The target is the cytoplasmic, actin-ATPase-like domain of a GspL protein from Pseudomonadota. GspL is a component of the bacterial type II secretion system. The binding site combines one face of a helix, a proline-containing loop, and neighboring strands and loops rich in charged residues.

The target sequence is: MSSRRIALALGPHGLSLEAGGEIVHSVAQLLSLQNLPAALDAVPEAVTPRRARVEVTIDNAWTRWQVVDMPPGVSGADEQQALVRARMVEVFGTTAQGWTFAWDTRPADGVLACGMDAALLRALEAWCAARALGLHSVQPDWLRAYAHFRGTAALGGFAQLRHGWLCLGLWSGRRWLHMRGEALSDPAGLATVLERRLNLLDGDLSGGQLFLHGAPAVSLPRGWRCVASGVAA

The binder is a nanobody, numbered sequentially rather than by an antibody scheme, and it starts as: QVQLQESGGGLVQAGGSLRLSCAASGSDLSSAVMGWYRQAPGKQREFVAISYLDVLLYAGSVKGRFTISRDNAKNTVYLQMNSLEPEDTAVYYCNVNQRRINYWGQGTQVTVSA

Predicted structure:
């Protein structure tokens, strides 16, 4: 019996599955946590063979991000999770108490942390268990795209616009400066949003490079250069 | 700017107790990360206890013996140290992290005799 690998992409726009580099199932529908279990159950069993390994990419609209200042010397995973949760609740409110989190464990000035509703992960786990599938990974789309991104800049950023959601990370050297997602229903407003985010940076942080996925290049202030159409696989 | 004033250190016999205080001045610190660190001679500074919002964290070596608390109205953080052991001997430092800036006190010596 050969092992199968399935790539599942899902978000508020719908879901799709790839196997062997081909789309084997795709549904455009408005998804929420309430209807996600039924939408997963509706995936044909023929395209999810038993013991297949599932890799999941989550649309950015279902993710929330913070750069978290980790106190020196706090290295235990449970302790770091408690601090990440507390920061997320401070920013996003008590609904973040029900989230699951992942973060970069490398020592750094500012740890990049991501949260999503834990019910999303539990729905995926239940679906995989019911079909005897192995849930291999669950990743935000921005992080997957960033991991395949090959550009470099000492002062830079990576922005992804997909399905009406803009997700932007900004860095200096190895330090995360800013990480934010927001809805962008009108693409004509992209330059304005990016300018606002760049203007939050200290005034001496100028002349960086913003790598933009999913939109044409725009003019940026303070000597920043936009490098668009860096479509990564 | 945040300025920190530690107090309460001293010499104590093993099994005894001490209470450290750290008064912070300057600004409202109710949402700041506040905590205690210690450094024994020849060793690296290590985390002891952290208070952030409703979260309290302790190093494994002090859990159950030390209690961190804070009085946000006074911008003061406390460390109640019970059942002290000679291995607790160190300079204890107050730390406040606010808006990605760490502020440190000058330290207070705690010495636990056998």
């Amino acid at each position: 019996m050969s092992s199968r690998r399935i790539a599942l992409a899902l978000g508020p726009h719908g879901l799709s599955l790839e196997a062997g580099g081909e789309i084997v199932h795709s549904v455009a529908q408005l998804l929420s946590l309430q209807n996600l279990p039924a939408a997963l159950d509706a995936v044909p069993e023929a395209v999810t063979p038993r013991r297949a390994r599932v890799e999941v990419t989550i649309d950015n609209a279902w993710t929330r991000w913070q750069v978290v200042d980790m106190p020196p010397g706090v290295s235990g995973a449970d302790e770091q999770q408690a601090l990440v949760r507390a920061r997320m609740v401070e920013v996003f409110g008590t609904t973040a108490q029900g989230w699951t989190f992942a973060w970069d464990t490398r020592p750094a000035d500012g740890v990049l942390a991501c949260g999503m509703d834990a019910a999303l992960l539990r729905a995926l786990e239940a679906w995989c268990a019911a079909r005897a599938l192995g849930l291999h990974s669950v990743q935000p789309d921005w992080l997957r795209a960033y991991a395949h991104f090959r550009g470099t800049a000492a002062l830079g950023g990576f922005a992804q616009l997909r399905h009406g959601w803009l997700c932007l990370g900004l860095w200096s050297g190895r330090r995360w400066l800013h990480m934010r997602g927001e809805a962008l229903s009108d693409p004509a407003g992209l330059a304005t949003v990016l300018e606002r985010r760049l203007n939050l940076l200290d005034g001496d942080l100028s002349g960086g490079q913003l790598f933009l996925h999913g939109a044409p290049a725009v003019s940026l202030p303070r000597g920043w250069r936009c490098v668009a159409s860096g479509v990564a696989a | 700017q945040v300025q920190l004033q530690e107090s309460g250190g001293g010499l104590v016999q093993a099994g005894g107790s001490l209470r450290l205080s750290c008064a912070a001045s300057g600004s409202d610190l109710s949402s700041a990360v506040m905590g205690w660190y210690r450094q024994a001679p020849g060793k690296q500074r290590e985390f002891v206890a952290i208070s952030y919002l409703d979260v309290l964290l302790y190093a494994g070596s002090v859990k159950g013996r030390f209690t961190i608390s804070r009085d946000n109205a006074k911008n003061t953080v406390y460390l109640q140290m019970n059942s002290l052991e000679p291995e607790d001997t160190a300079v204890y430092y107050c730390n406040v992290n606010q808006r990605r800036i760490n502020y440190w006190g000058q330290g207070t010596q705690v010495t636990v005799s056998a």

All structures here are computed, and each gain, loss or tie in binding is a prediction rather than a measurement.

At the start, the binder's CDR2 residues Tyr52, Leu53, Val55 and Leu57 cover the target helix from Glu79 to Glu90. Binder Val33, Tyr37, Phe47 and Ile50 cradle the target loop from Pro71 to Val74, while Arg100 in CDR3 forms a salt bridge with target Asp69. Substitutions are always made in the binder, on top of the current lead, which is initially this starting design.

If the binder is edited by changing arginine 99 to asparagine and isoleucine 101 to arginine, it is predicted to bind more strongly. In CDR3, Arg99 only grazes target Asp69, whereas Asn99 hydrogen bonds to it through its backbone. Ile101 has no lasting contact, and Arg101 just reaches target Asp202. Binder Trp104 also settles against target Pro72, while Arg100 loses some packing with Asp69 but escapes a close approach to the like-charged target Arg175. The loop may simply sit better, though neither substitution can be credited alone. This variant becomes the current lead.

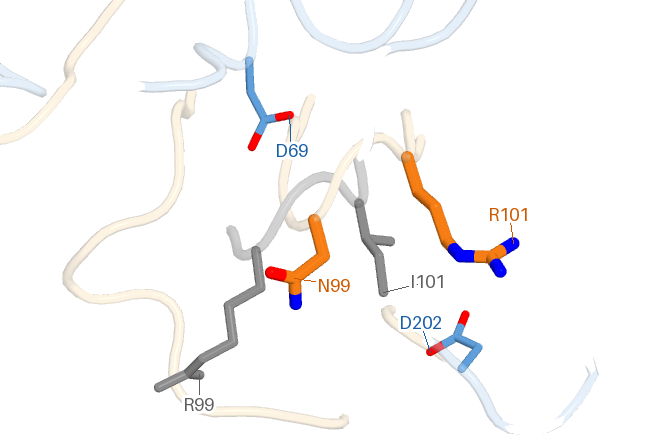
Arginine 99 to asparagine and isoleucine 101 to arginine near target Asp69 and Asp202, with old side chains gray, new ones orange and target residues blue. Only one of the repeated predictions is pictured each time, with dashes for its possible hydrogen bonds; only those that persist from model to model count as bonds in the text.

According to the structural model, changing leucine 29 to phenylalanine leaves binding essentially unaffected. Neither side chain at this CDR1 position keeps in contact with the target, so the ring presumably has nothing to grip. Leu29 stays.

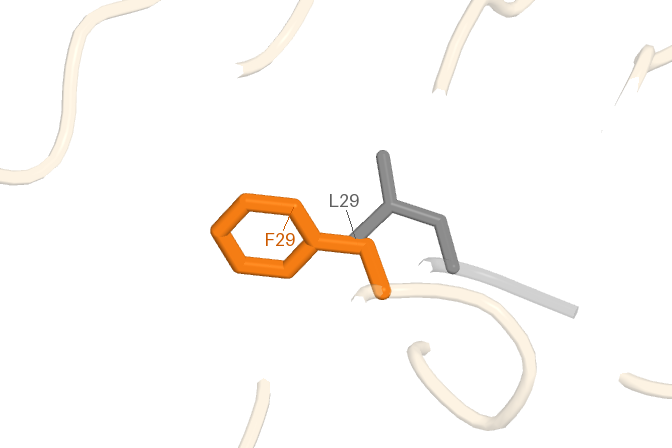
Leucine 29 to phenylalanine, with no target residue close enough to draw.

Here, changing aspartate 54 to arginine and valine 55 to tryptophan keeps predicted binding steady. Asp54 merely brushes target Ala86, while Arg54 forms a salt bridge with Glu90 but lies near the positive Arg87. Val55 rests on target Ala82, whereas Trp55 leans on Leu83 and Arg87. The binder adopts a different pose, so these CDR2 contacts seem to be a trade rather than an addition. The lead is unchanged.

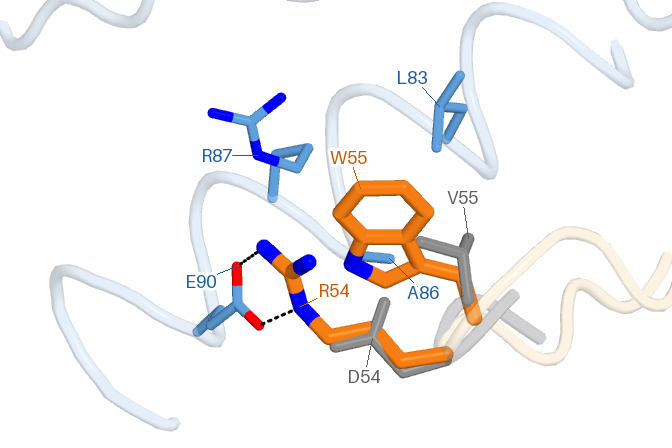
Aspartate 54 to arginine and valine 55 to tryptophan beside target Leu83, Ala86, Arg87 and Glu90, with the old binder laid onto the new pose.

The serine 31 to leucine variant appears to have about the same computed affinity as the current lead. Ser31 in CDR1 skims target Glu90, and leucine makes fuller contact, but a hydrocarbon probably gains little beside a charged side chain. Serine is kept.

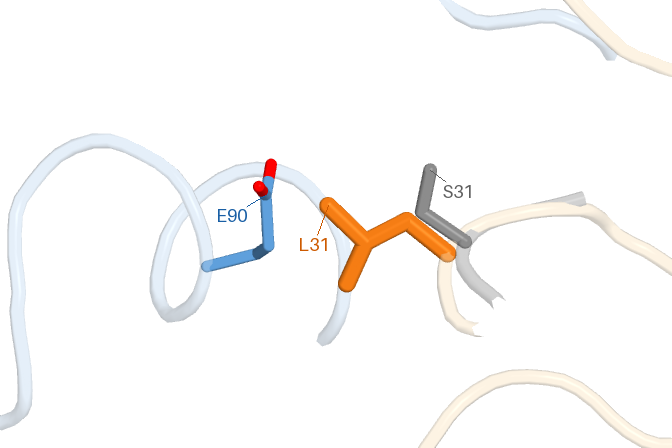
Serine 31 to leucine beside target Glu90.

For tyrosine 52 to asparagine with leucine 53 to phenylalanine, the predicted effect on binding is highly unfavorable. In the lead, Tyr52 lies across target Leu83, Ala86 and Arg87 and hydrogen bonds to Glu90, while Leu53 touches Ala86 and Glu90. The variant cannot be placed reliably on the target. Asparagine may cover too little of the helix, or phenylalanine may crowd it. Both are discarded.

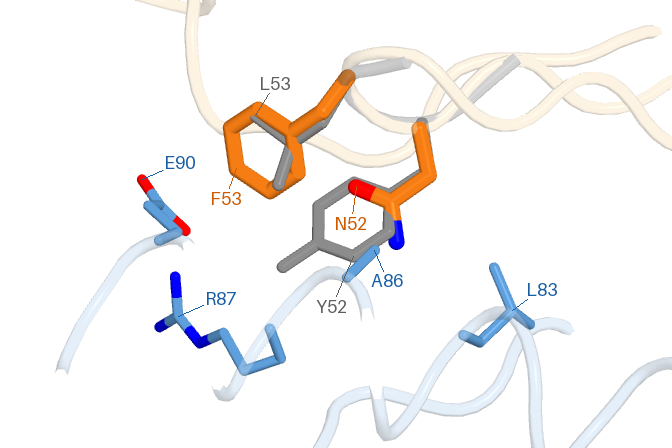
Tyrosine 52 to asparagine and leucine 53 to phenylalanine, with target Leu83, Ala86, Arg87 and Glu90.

Consider asparagine 95 to aspartate. Relative to the current lead, predicted affinity is neither raised nor lowered. Both side chains sit at the base of CDR3, only just reaching target Pro72, which offers the new charge no partner. Asn95 remains.

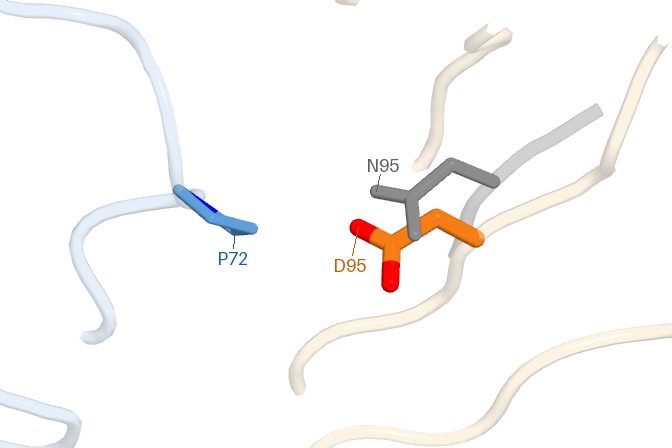
Asparagine 95 to aspartate near target Pro72.

If leucine 53 is changed to phenylalanine and leucine 57 to asparagine, the binder is expected to bind far less strongly. Leu53 normally meets the target helix at Ala86 and Glu90, and Leu57 at Glu79 and Leu83. With both replaced, no dependable pose emerges. A polar amide is plausibly a poor partner for Leu83, but Phe53 appears in both this and the earlier setback and could be responsible. The leucines stay.

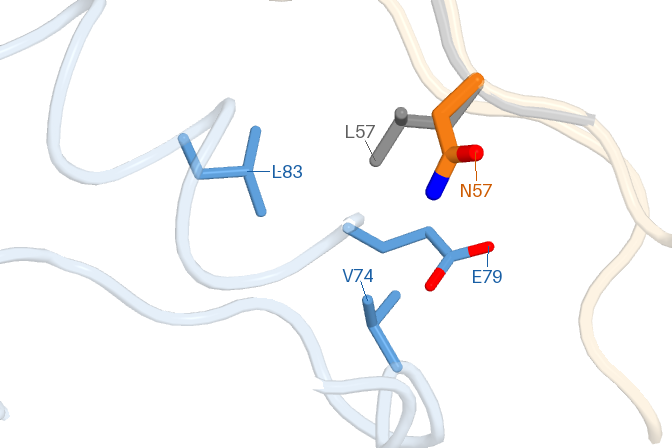
Leucine 57 to asparagine near target Val74, Glu79 and Leu83, with the variant laid onto the earlier design's pose.

According to the model, leucine 57 to phenylalanine with arginine 101 back to isoleucine greatly decreases binding. The variant gives up Leu57's fit against target Glu79 and Leu83 and Arg101's faint contact with Asp202, and its position on the target becomes uncertain. Phenylalanine is still hydrophobic, so shape may matter at position 57, although the reversal at 101 could also contribute. Neither is adopted.

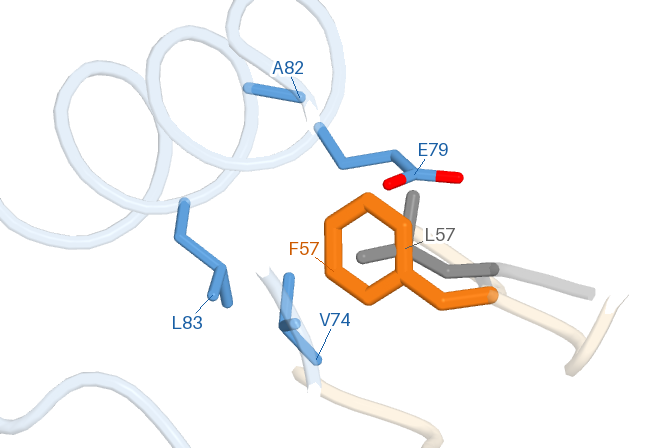
Leucine 57 to phenylalanine among target Val74, Glu79, Ala82 and Leu83.

Here, arginine 100 to tyrosine sharply lowers predicted binding. Arg100 lies against target Val67 and Arg175 and holds Asp69 by a salt bridge and a backbone hydrogen bond. Tyrosine keeps that hydrogen bond, adds one to the Val67 backbone, and spreads over Val67 to Asp69, Asp109, Gly110 and Arg175. However, the salt bridge disappears, as does binder Asn99's bond to Asp69. Broader contact evidently fails to compensate, and Arg100 is retained.

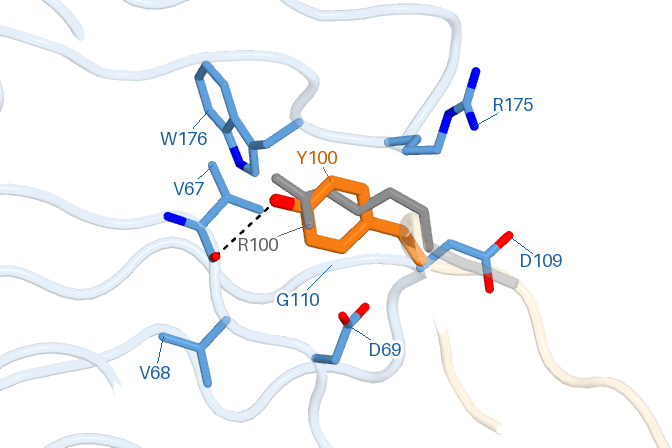
Arginine 100 to tyrosine among target Val67, Asp69, Asp109, Gly110 and Arg175.

The computed affinity of the serine 31 to asparagine variant seems to match that of the current lead. Asparagine turns serine's glancing contact with target Glu90 into a hydrogen bond, but such a bond may do little more than replace one to water. The lead stands.

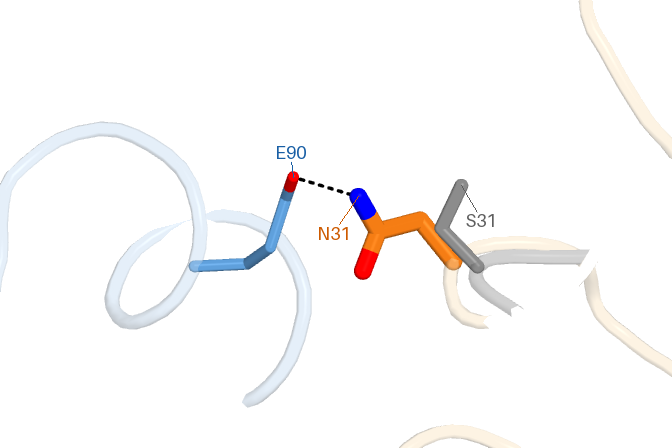
Serine 31 to asparagine beside target Glu90.

Pairing leucine 57 to tyrosine with arginine 100 to lysine has a strongly unfavorable effect on predicted binding. The substitutions touch both the helix contact at target Glu79 and Leu83 and the charge pair with Asp69, and no trustworthy pose results. Tyrosine may fit poorly, and lysine, though positive, lacks arginine's flat, many-donor guanidinium group. Their effects cannot be separated, and both are dropped.

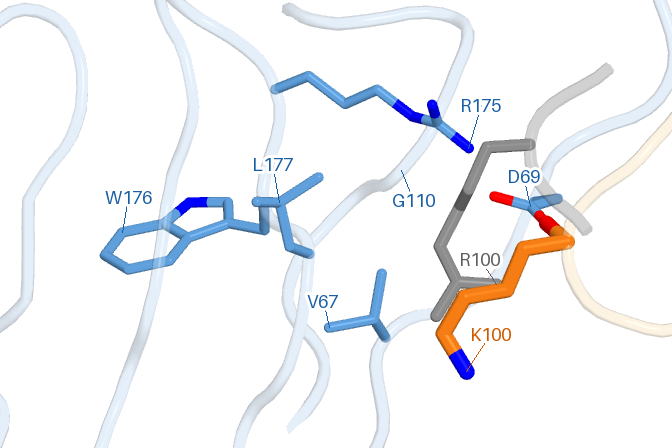
Arginine 100 to lysine near target Val67, Asp69, Arg175 and Trp176.

Consider asparagine 97 to leucine. Relative to the current lead, predicted affinity is raised. Asn97 in CDR3 hydrogen bonds to the backbone of target Met70, while leucine gives up that bond to nestle against Asp69, Met70 and Pro71. Covering this largely nonpolar stretch is apparently worth more than the polar link. This variant becomes the current lead.

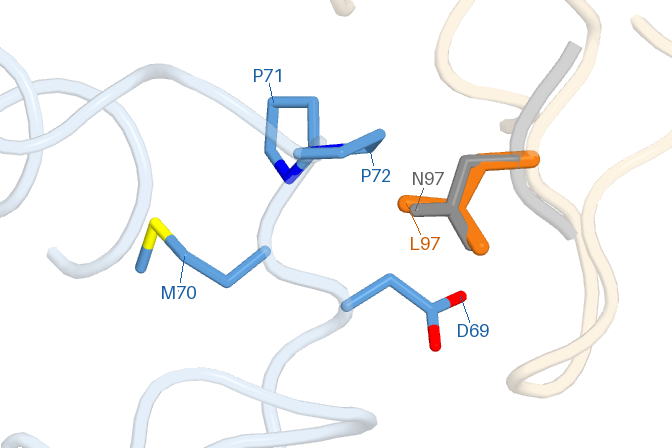
Asparagine 97 to leucine beside target Asp69, Met70, Pro71 and Pro72.

If aspartate 54 becomes proline and arginine 100 becomes glutamine, the binder is predicted to bind less strongly. Proline loses aspartate's light touch on target Ala86, and binder Leu53 loses contact with Ala86 and Glu90, although Tyr52 regains a hydrogen bond to Glu90. Gln100 still contacts target Asp109, Gly110 and Arg175 and hydrogen bonds to the Trp176 backbone, but it leaves Val67 and cannot form the Asp69 salt bridge. That loss echoes the Tyr100 variant, though proline may also distort CDR2. Neither is carried forward.

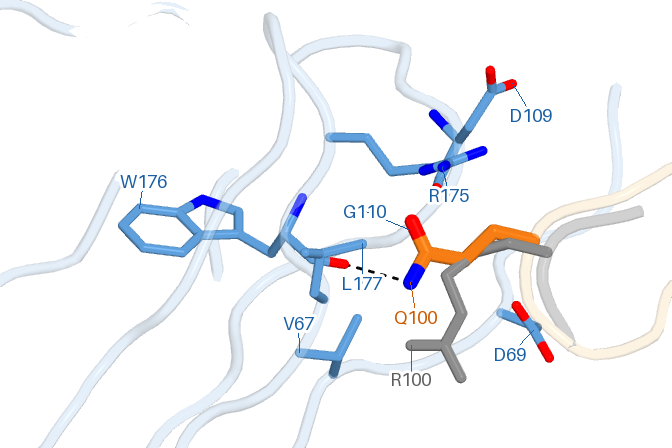
Arginine 100 to glutamine among target Val67, Asp69, Asp109, Gly110, Arg175 and Trp176.

According to the model, serine 31 to leucine with leucine 56 to threonine leaves binding about where it is. In this lead Ser31 hydrogen bonds to target Glu90, and leucine exchanges that bond for packing. Position 56 in CDR2 stays clear of the target with either side chain. Binder Arg100 loses its hydrogen bond to the target Val67 backbone without evident cost. The lead is kept.

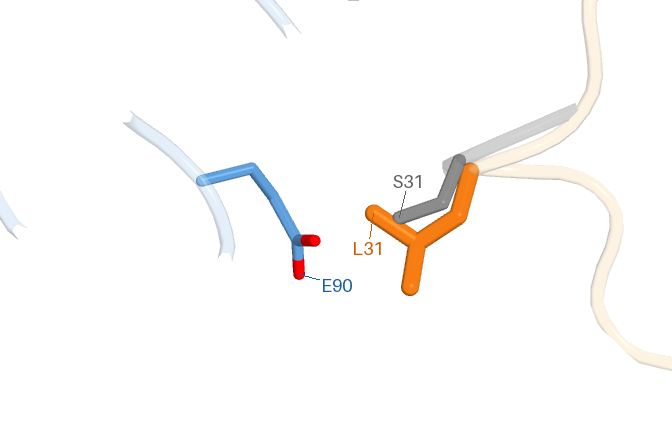
Serine 31 to leucine next to target Glu90.

The best design overall carries asparagine 97 to leucine, arginine 99 to asparagine and isoleucine 101 to arginine. It is predicted to bind far better than the start, with moderate confidence in the modelled interface.

Its sequence is: QVQLQESGGGLVQAGGSLRLSCAASGSDLSSAVMGWYRQAPGKQREFVAISYLDVLLYAGSVKGRFTISRDNAKNTVYLQMNSLEPEDTAVYYCNVLQNRRNYWGQGTQVTVSA

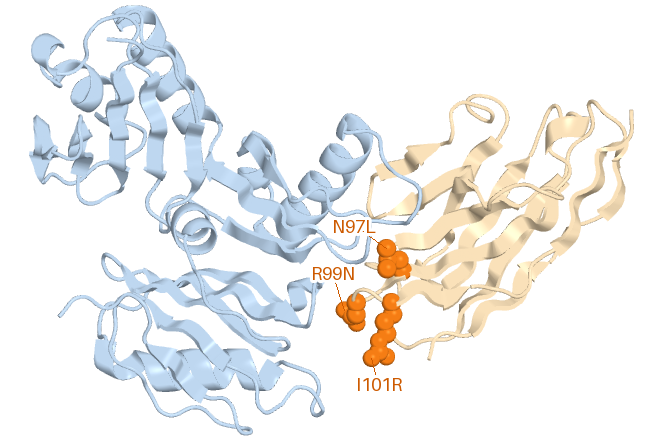
The whole final complex, with the target pale blue, the binder pale orange and side chains that differ from the start as orange spheres.

Against this target, the predictions favor a CDR3 fitted closely around target Asp69 to Pro71: a nonpolar leucine at binder position 97, arginine at 100 for the salt bridge, and Asn99 together with Arg101. They favor keeping aromatic Tyr52 and aliphatic Leu53 and Leu57 on the target helix, since every variant altering them fares much worse, though always with two substitutions at once. Binder Val33, Tyr37, Phe47, Ile50 and Trp104 provide a largely hydrophobic seat for the target's proline loop, but their importance is untested. The changes tried at binder positions 29, 31, 56 and 95 offer little. The computed results argue against replacing Arg100, reshaping the CDR2 residues at 52, 53 and 57, or assuming that more contacts alone mean tighter binding.